Scientist: The binder covers a mostly helical surface of neuroglobin, where nonpolar side chains lie among charged ones.

The target sequence is MERDGLSSADQKLIRESWQKVGDSPLEHGVVLFTRLFDLDPDLLPLFKYNCKKFSTPQECLSSPEFLEHIRKVMLVIDAAVTHLENLHCLEDYLANLGRKHQAVGVKVESFQAVGDSLLYMLEKCHGPAFKMNVREAWIKLYSTVVKAMSCGWNVSRKVE

The starting minibinder is MSPIFRRFLERTLRIVSRMERAGGVTEEDRRRYRAMRLRVQAALAAGRATDEERYSIALAVLRLLGATRNREVLQAFIDYLDAVN

Co-folded model of the target and the binder:
Amino acid sequence: MERDGLSSADQKLIRESWQKVGDSPLEHGVVLFTRLFDLDPDLLPLFKYNCKKFSTPQECLSSPEFLEHIRKVMLVIDAAVTHLENLHCLEDYLANLGRKHQAVGVKVESFQAVGDSLLYMLEKCHGPAFKMNVREAWIKLYSTVVKAMSCGWNVSRKVE
Amino acid sequence: MSPIFRRFLERTLRIVSRMERAGGVTEEDRRRYRAMRLRVQAALAAGRATDEERYSIALAVLRLLGATRNREVLQAFIDYLDAVN
Repeated sequence: MERDGLSSADQKLIRESWQKVGDSPLEHGVVLFTRLFDLDPDLLPLFKYNCKKFSTPQECLSSPEFLEHIRKVMLVIDAAVTHLENLHCLEDYLANLGRKHQAVGVKVESFQAVGDSLLYMLEKCHGPAFKMNVREAWIKLYSTVVKAMSCGWNVSRKVE
Repeated sequence: MSPIFRRFLERTLRIVSRMERAGGVTEEDRRRYRAMRLRVQAALAAGRATDEERYSIALAVLRLLGATRNREVLQAFIDYLDAVN
């Protein structure tokens, strides 16, 4: 693996800013997904449980099954934060996660909205303390994660 | 306890129990496998886990994976996450 771009200072900023989120992971995850559905409404139809579709983001966010999905997402972020010095250990997992998202119809473009929603949630959590250096550190981490997920995001060979 | 989470715990238990006894494992990693075995055994003995407890145990398995780089633990974790989707 070539450089991941995260300095020791970046890692410290990420760990420190994530600690407060970890105190209430479900609450912060709800903030993230509320923003995500606002930015990318086409993601809402992808969540179905027992063949039941949701009509609104609010209905989805009230679903116990979706709350478990939120817990899973927060767990993945927590895993990345826990392993900042050795993200290589997560590469195969992230590549597989990318393939699964592609398989259910998530578009690669949606990861921009996910990244924006992650930053939005962190900004809401910290308020004025969410400085540009913290934001830049998180952008570097997120870019590394998306790169790893994109390795699993194989497009069928080109159609001529 | 959901069947999906029980299977995850049982699979994890098998892996960490074997690694605790394995040759070529550092003493530090052996302690990590032992700690995980004890935690998983306690959870299985309790027979139930709240959502918060399931999250905490899954996170601990991820931290074990990061420290030891055990690919069987990785596969158990991946299969668990796949099943809960």

How is each substitution judged?

Colleague: Against the parent, meaning the best design so far. Every structure and effect described here comes from a computed model of the interface, not from measurement.

Scientist: The first trial is Ala58→Asn, in binder helix 3. What's it likely to do to binding?

Colleague: Likely diminish it. Ala58 rests against target Leu75, and the asparagine variant cannot be placed reliably. A larger, polar group probably suits that nonpolar neighbour poorly.

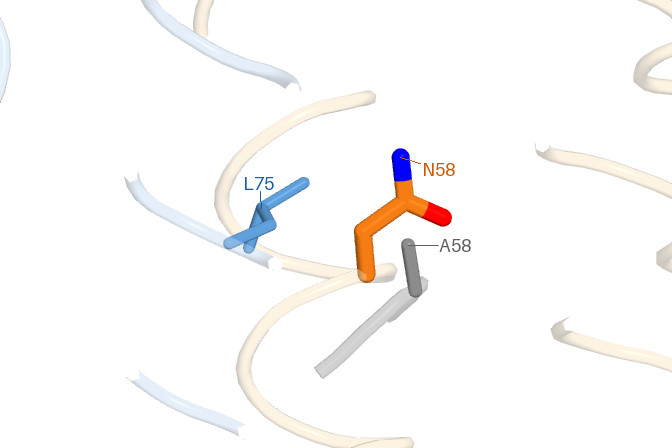
Ala58→Asn beside target Leu75, with the old side chain gray, the new one orange and target residues blue. These views use one predicted model apiece and draw its polar contacts as dashes; a bond that most other predictions lack is treated as absent in the text.

Scientist: Compare Glu52→Ser, also in helix 3, with the parent. Which binds more tightly?

Colleague: The parent, by prediction. Glu52 only grazes target Arg71, and with serine the binding geometry is uncertain. Losing a negative charge near that arginine may matter.

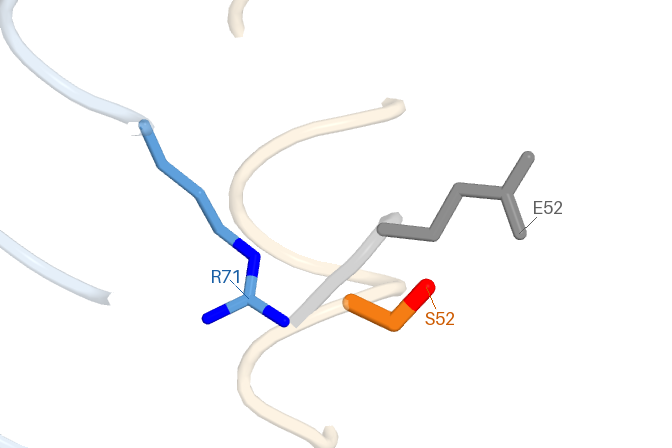
Glu52→Ser with target Arg71.

Scientist: Where does Asn85→Leu, at the binder's C-terminus, stand relative to the parent?

Colleague: Behind it in predicted binding. Asn85 brushes target Lys72, while the variant has no dependable placement. Leucine may be a poorer neighbour for a charged group.

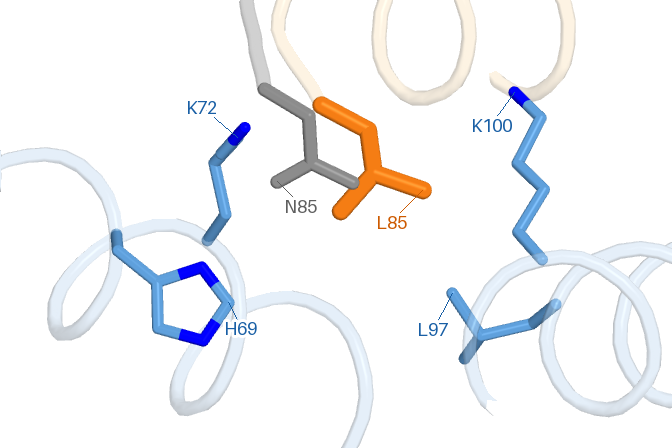
Asn85→Leu with target His69, Lys72, Leu97 and Lys100.

Scientist: What should Arg69→Leu, in the loop between binder helices 3 and 4, do to binding?

Colleague: It is expected to weaken it. Arg69 has no consistent partner in this parent, and the variant's position is unresolved, so the contacts don't explain the loss.

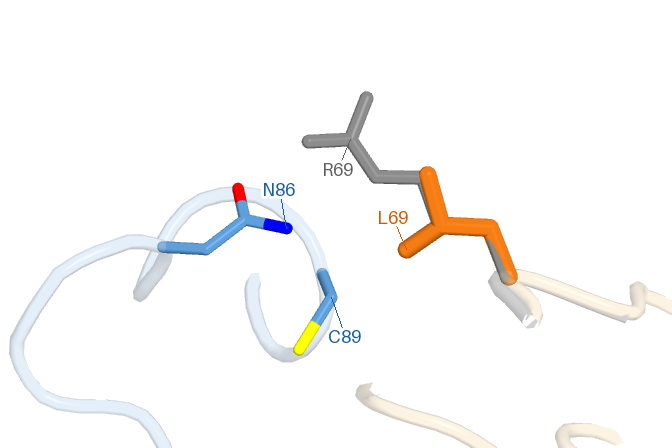
Arg69→Leu laid onto the parent's pose, with target Asn86 and Cys89.

Scientist: Which holds the target more tightly, Glu52→Val or the parent?

Colleague: The parent is predicted to. Valine removes the charge near target Arg71 and is a modest helix former. Either could contribute, but the modelled complex is too uncertain to tell.

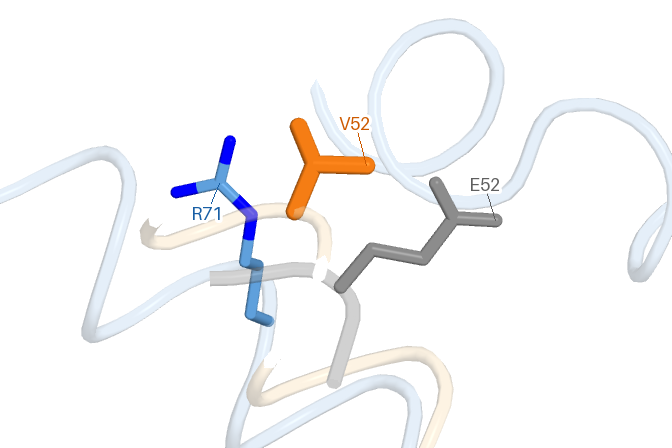
Glu52→Val with target Arg71.

Scientist: And where does Glu52→Gln rank?

Colleague: Below the parent in computed binding, again without a trustworthy placement. Glutamine keeps roughly glutamate's shape but, like serine and valine, is neutral. That suggests the charge helps, however faint the contact with target Arg71.

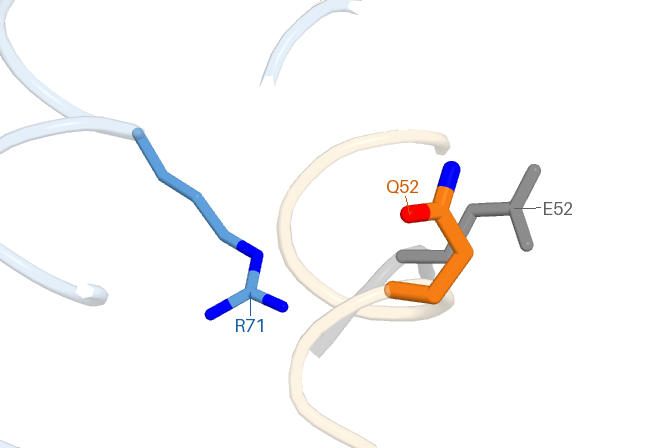
Glu52→Gln with target Arg71.

Scientist: What's the likely effect of Asn85→His?

Colleague: Weaker predicted binding. It is unclear what replaces asparagine's light touch on target Lys72. As with leucine, a bulkier side chain may fit this terminus less well.

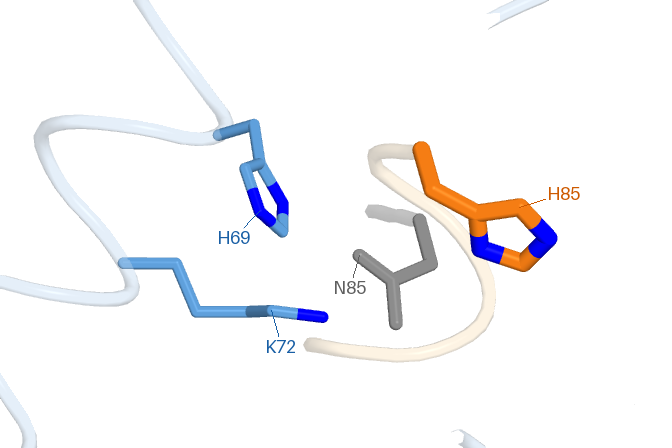
Asn85→His with target His69 and Lys72.

Scientist: Compare Arg71→Tyr, in the binder's helix 4, with the parent. Which is tighter?

Colleague: The parent, as modelled. The binder's Arg71 makes no lasting contact with the target, and the variant settles into no clear position, so the cause is unexplained.

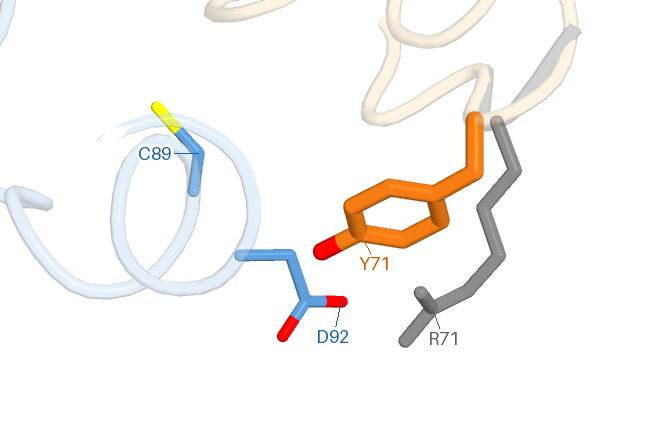
Binder Arg71→Tyr laid onto the parent's pose, with target Cys89 and Asp92.

Scientist: Where does Ile78→Leu, further along helix 4, stand?

Colleague: Far ahead in predicted binding, and it becomes the parent. Ile78 lies against target Tyr93, whereas leucine reaches both Tyr93 and Leu90. The side chains are equal in size, but leucine branches further from the backbone, which plausibly fits this nonpolar patch better and also favors the helix.

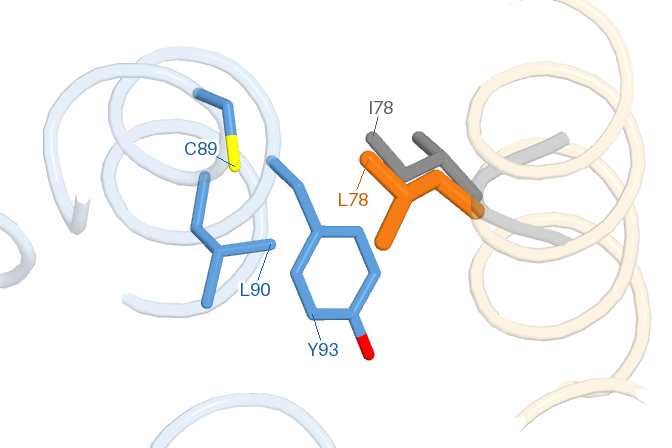
Ile78→Leu with target Cys89, Leu90 and Tyr93, the old binder laid onto the new pose.

Scientist: With Leu78 in place, what's Arg69→Gly likely to do?

Colleague: Likely reduce binding. In this parent, Arg69 forms a salt bridge with target Glu85. Glycine has no stable contact, although binder Leu65 now meets target His83. The lost charge pair or a looser loop could be responsible, but leucine also fared worse here when no bridge was evident.

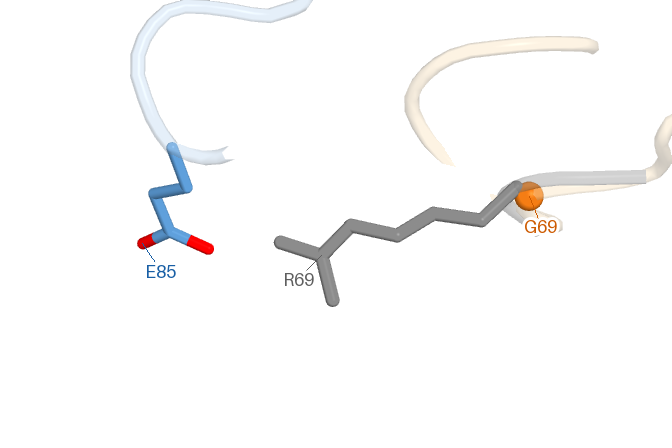
Arg69→Gly with target Glu85.

Scientist: Between Leu62→Tyr, in helix 3, and the parent, which binds more tightly?

Colleague: The parent, by a large predicted margin. Leu62 nestles against target Asp78, Ala79 and Thr82, and the tyrosine variant finds no convincing fit. Its ring is probably too large for a spot so close to the target helix.

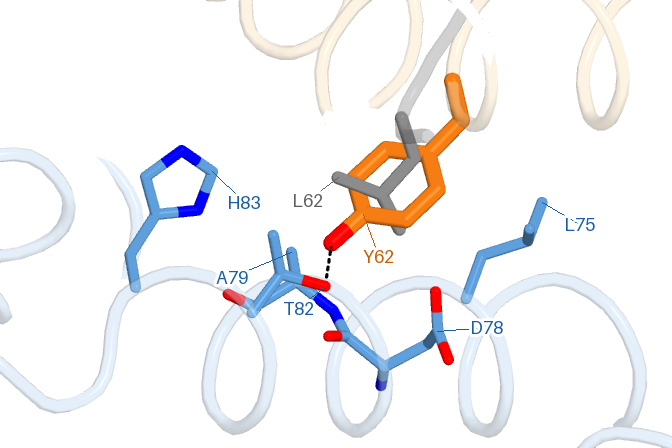
Leu62→Tyr with target Leu75, Asp78, Ala79, Thr82 and His83.

Scientist: How does Leu62→Ile place against the parent?

Colleague: Behind it, the predictions say. Isoleucine still touches target Asp78 but loses Ala79 and Thr82. Binder Leu65, Leu74 and Phe77 pick up target His83, Leu90 and Leu75 respectively, without making up the difference. Shape seems to matter here as well as size.

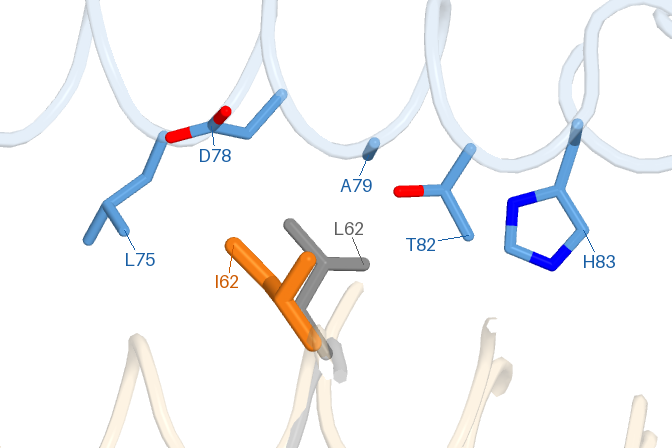
Leu62→Ile with target Leu75, Asp78, Ala79, Thr82 and His83.

Scientist: What might Val84→Leu, in the binder's tail, do to binding?

Colleague: Likely enhance it, and it joins Leu78 in the parent. Like valine, leucine leans on target Lys72, but its backbone also hydrogen-bonds to that lysine. Binder Phe77 gains contact with target Leu75, and binder Leu81 with target Val76, so the benefit may come from how this whole end settles.

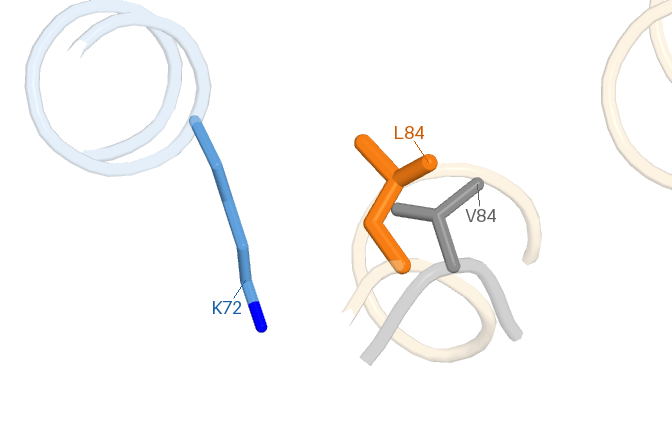
Val84→Leu with target Lys72.

Scientist: Compare Leu84→Gln with that parent. Which is tighter?

Colleague: Neither; they look about equivalent in the prediction, so leucine stays. Glutamine only skims target Lys72 and lacks the backbone hydrogen bond. Apparently neither that bond nor a nonpolar side chain is essential here.

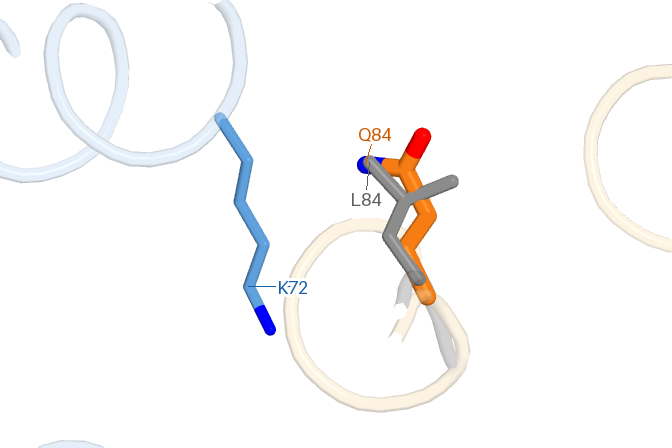
Leu84→Gln with target Lys72.

Scientist: Where does Leu84→Pro stand?

Colleague: Far behind the parent in modelled binding. Proline loses hold of target Lys72, which bonds to the backbone of binder Ala83 instead. Binder Asp51 no longer rests on target Glu68, and binder Arg69 loses its hydrogen bond to the backbone of target Thr82, while also leaving the like-charged target Arg15. Proline restricts the backbone, and such distant changes suggest it shifts the binder's seating.

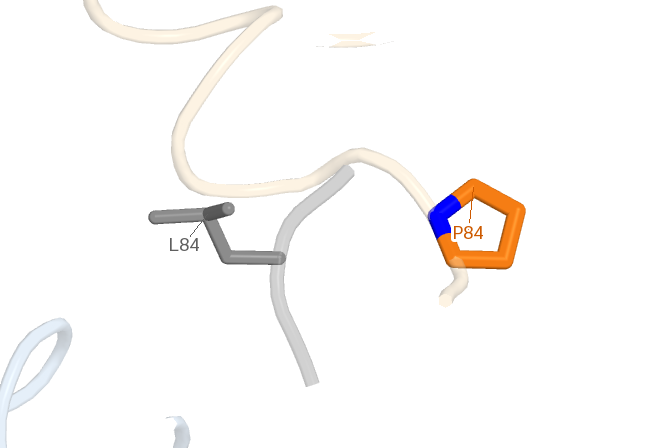
Leu84→Pro, the old binder laid onto the new pose, with no target residue near enough to draw.

Scientist: What's Leu65→Ser, in helix 3, likely to do?

Colleague: It is predicted to strengthen binding, and it is carried forward. Leucine presses against target His83, whereas serine hydrogen-bonds to it. Binder Leu59 gains target Leu75 and Asp78 as binder Ala58 leaves Leu75. Binder Arg69 moves away from target Arg15 and gives up its bond to the backbone of target Thr82. The small hydroxyl group may suit the histidine better and let the helix resettle.

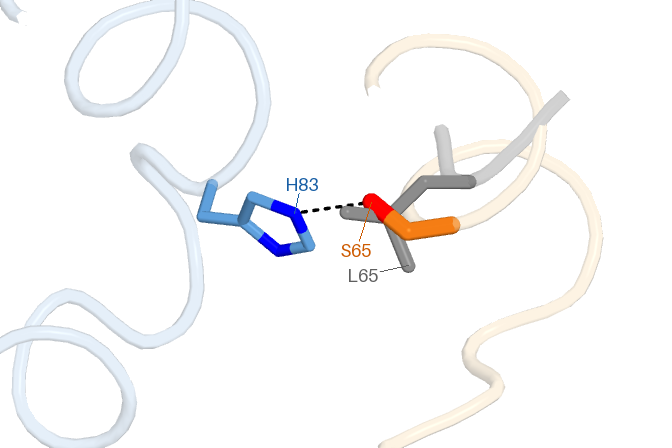
Leu65→Ser with target His83.

Scientist: Which binds more tightly, Leu81→Tyr in helix 4 or the parent?

Colleague: The parent, by a wide computed margin. Leu81 sits against target Leu75, Val76 and Tyr93, with its backbone bonded to target Lys72. Tyrosine keeps those nonpolar contacts, lies against Lys72 and bonds to the lysine's backbone instead. Binder Leu84 gains contact with Lys72, while binder Asp51 comes off target Glu68. The contacts alone hardly explain so large a loss, though the bigger ring may crowd the site.

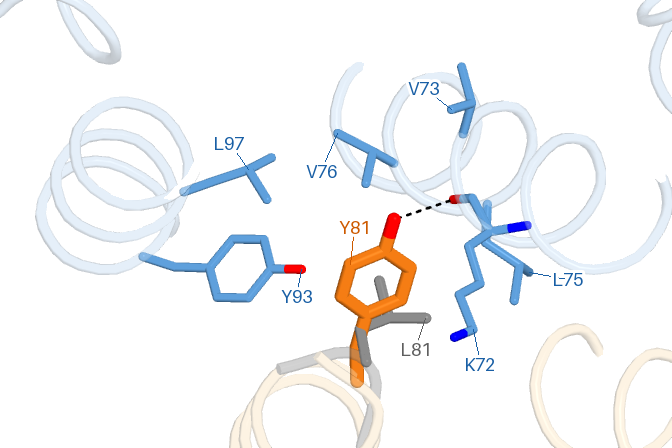
Leu81→Tyr with target Lys72, Val73, Leu75, Val76, Tyr93 and Leu97.

Scientist: Which design is best overall?

Colleague: The one combining Ile78→Leu, Val84→Leu and Leu65→Ser. It is predicted to bind far better than the start, with a confidently modelled interface.

Its sequence is MSPIFRRFLERTLRIVSRMERAGGVTEEDRRRYRAMRLRVQAALAAGRATDEERYSIALAVLRLSGATRNREVLQAFLDYLDALN

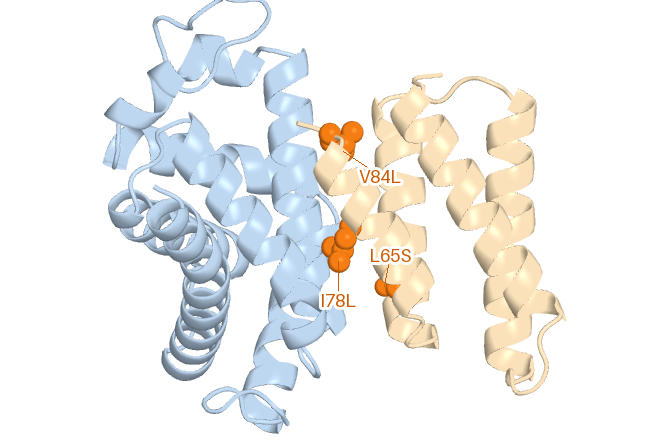
The final complex, with the target pale blue, the binder pale orange and the side chains that differ from the start as orange spheres.

Scientist: So what does this target want from a binder?

Colleague: The predictions favor well-fitted leucines at the centre: binder Leu62 against target Asp78, Ala79 and Thr82, binder Leu78 against target Leu90 and Tyr93, and binder Leu81 against target Leu75, Val76 and Tyr93. Binder Tyr55, Leu59, Leu74 and Phe77 extend that surface, though no trial tests them.

Around the edge they favor polar partners, with Ser65 for target His83 and Arg69 for target Glu85. Binder Asp82, also untested, pairs with target Asn96 and Lys100. Binder position 84 takes leucine or glutamine about equally well. In the starting design, the binder's Glu52, Ala58, Arg71 and Asn85 each outrank the replacements tried, for less certain reasons.

The predictions most strongly disfavor tyrosine at binder position 62 or 81 and proline at 84. They also disfavor isoleucine at 62 or 78, where a side chain of leucine's size but a different shape reaches less of the target.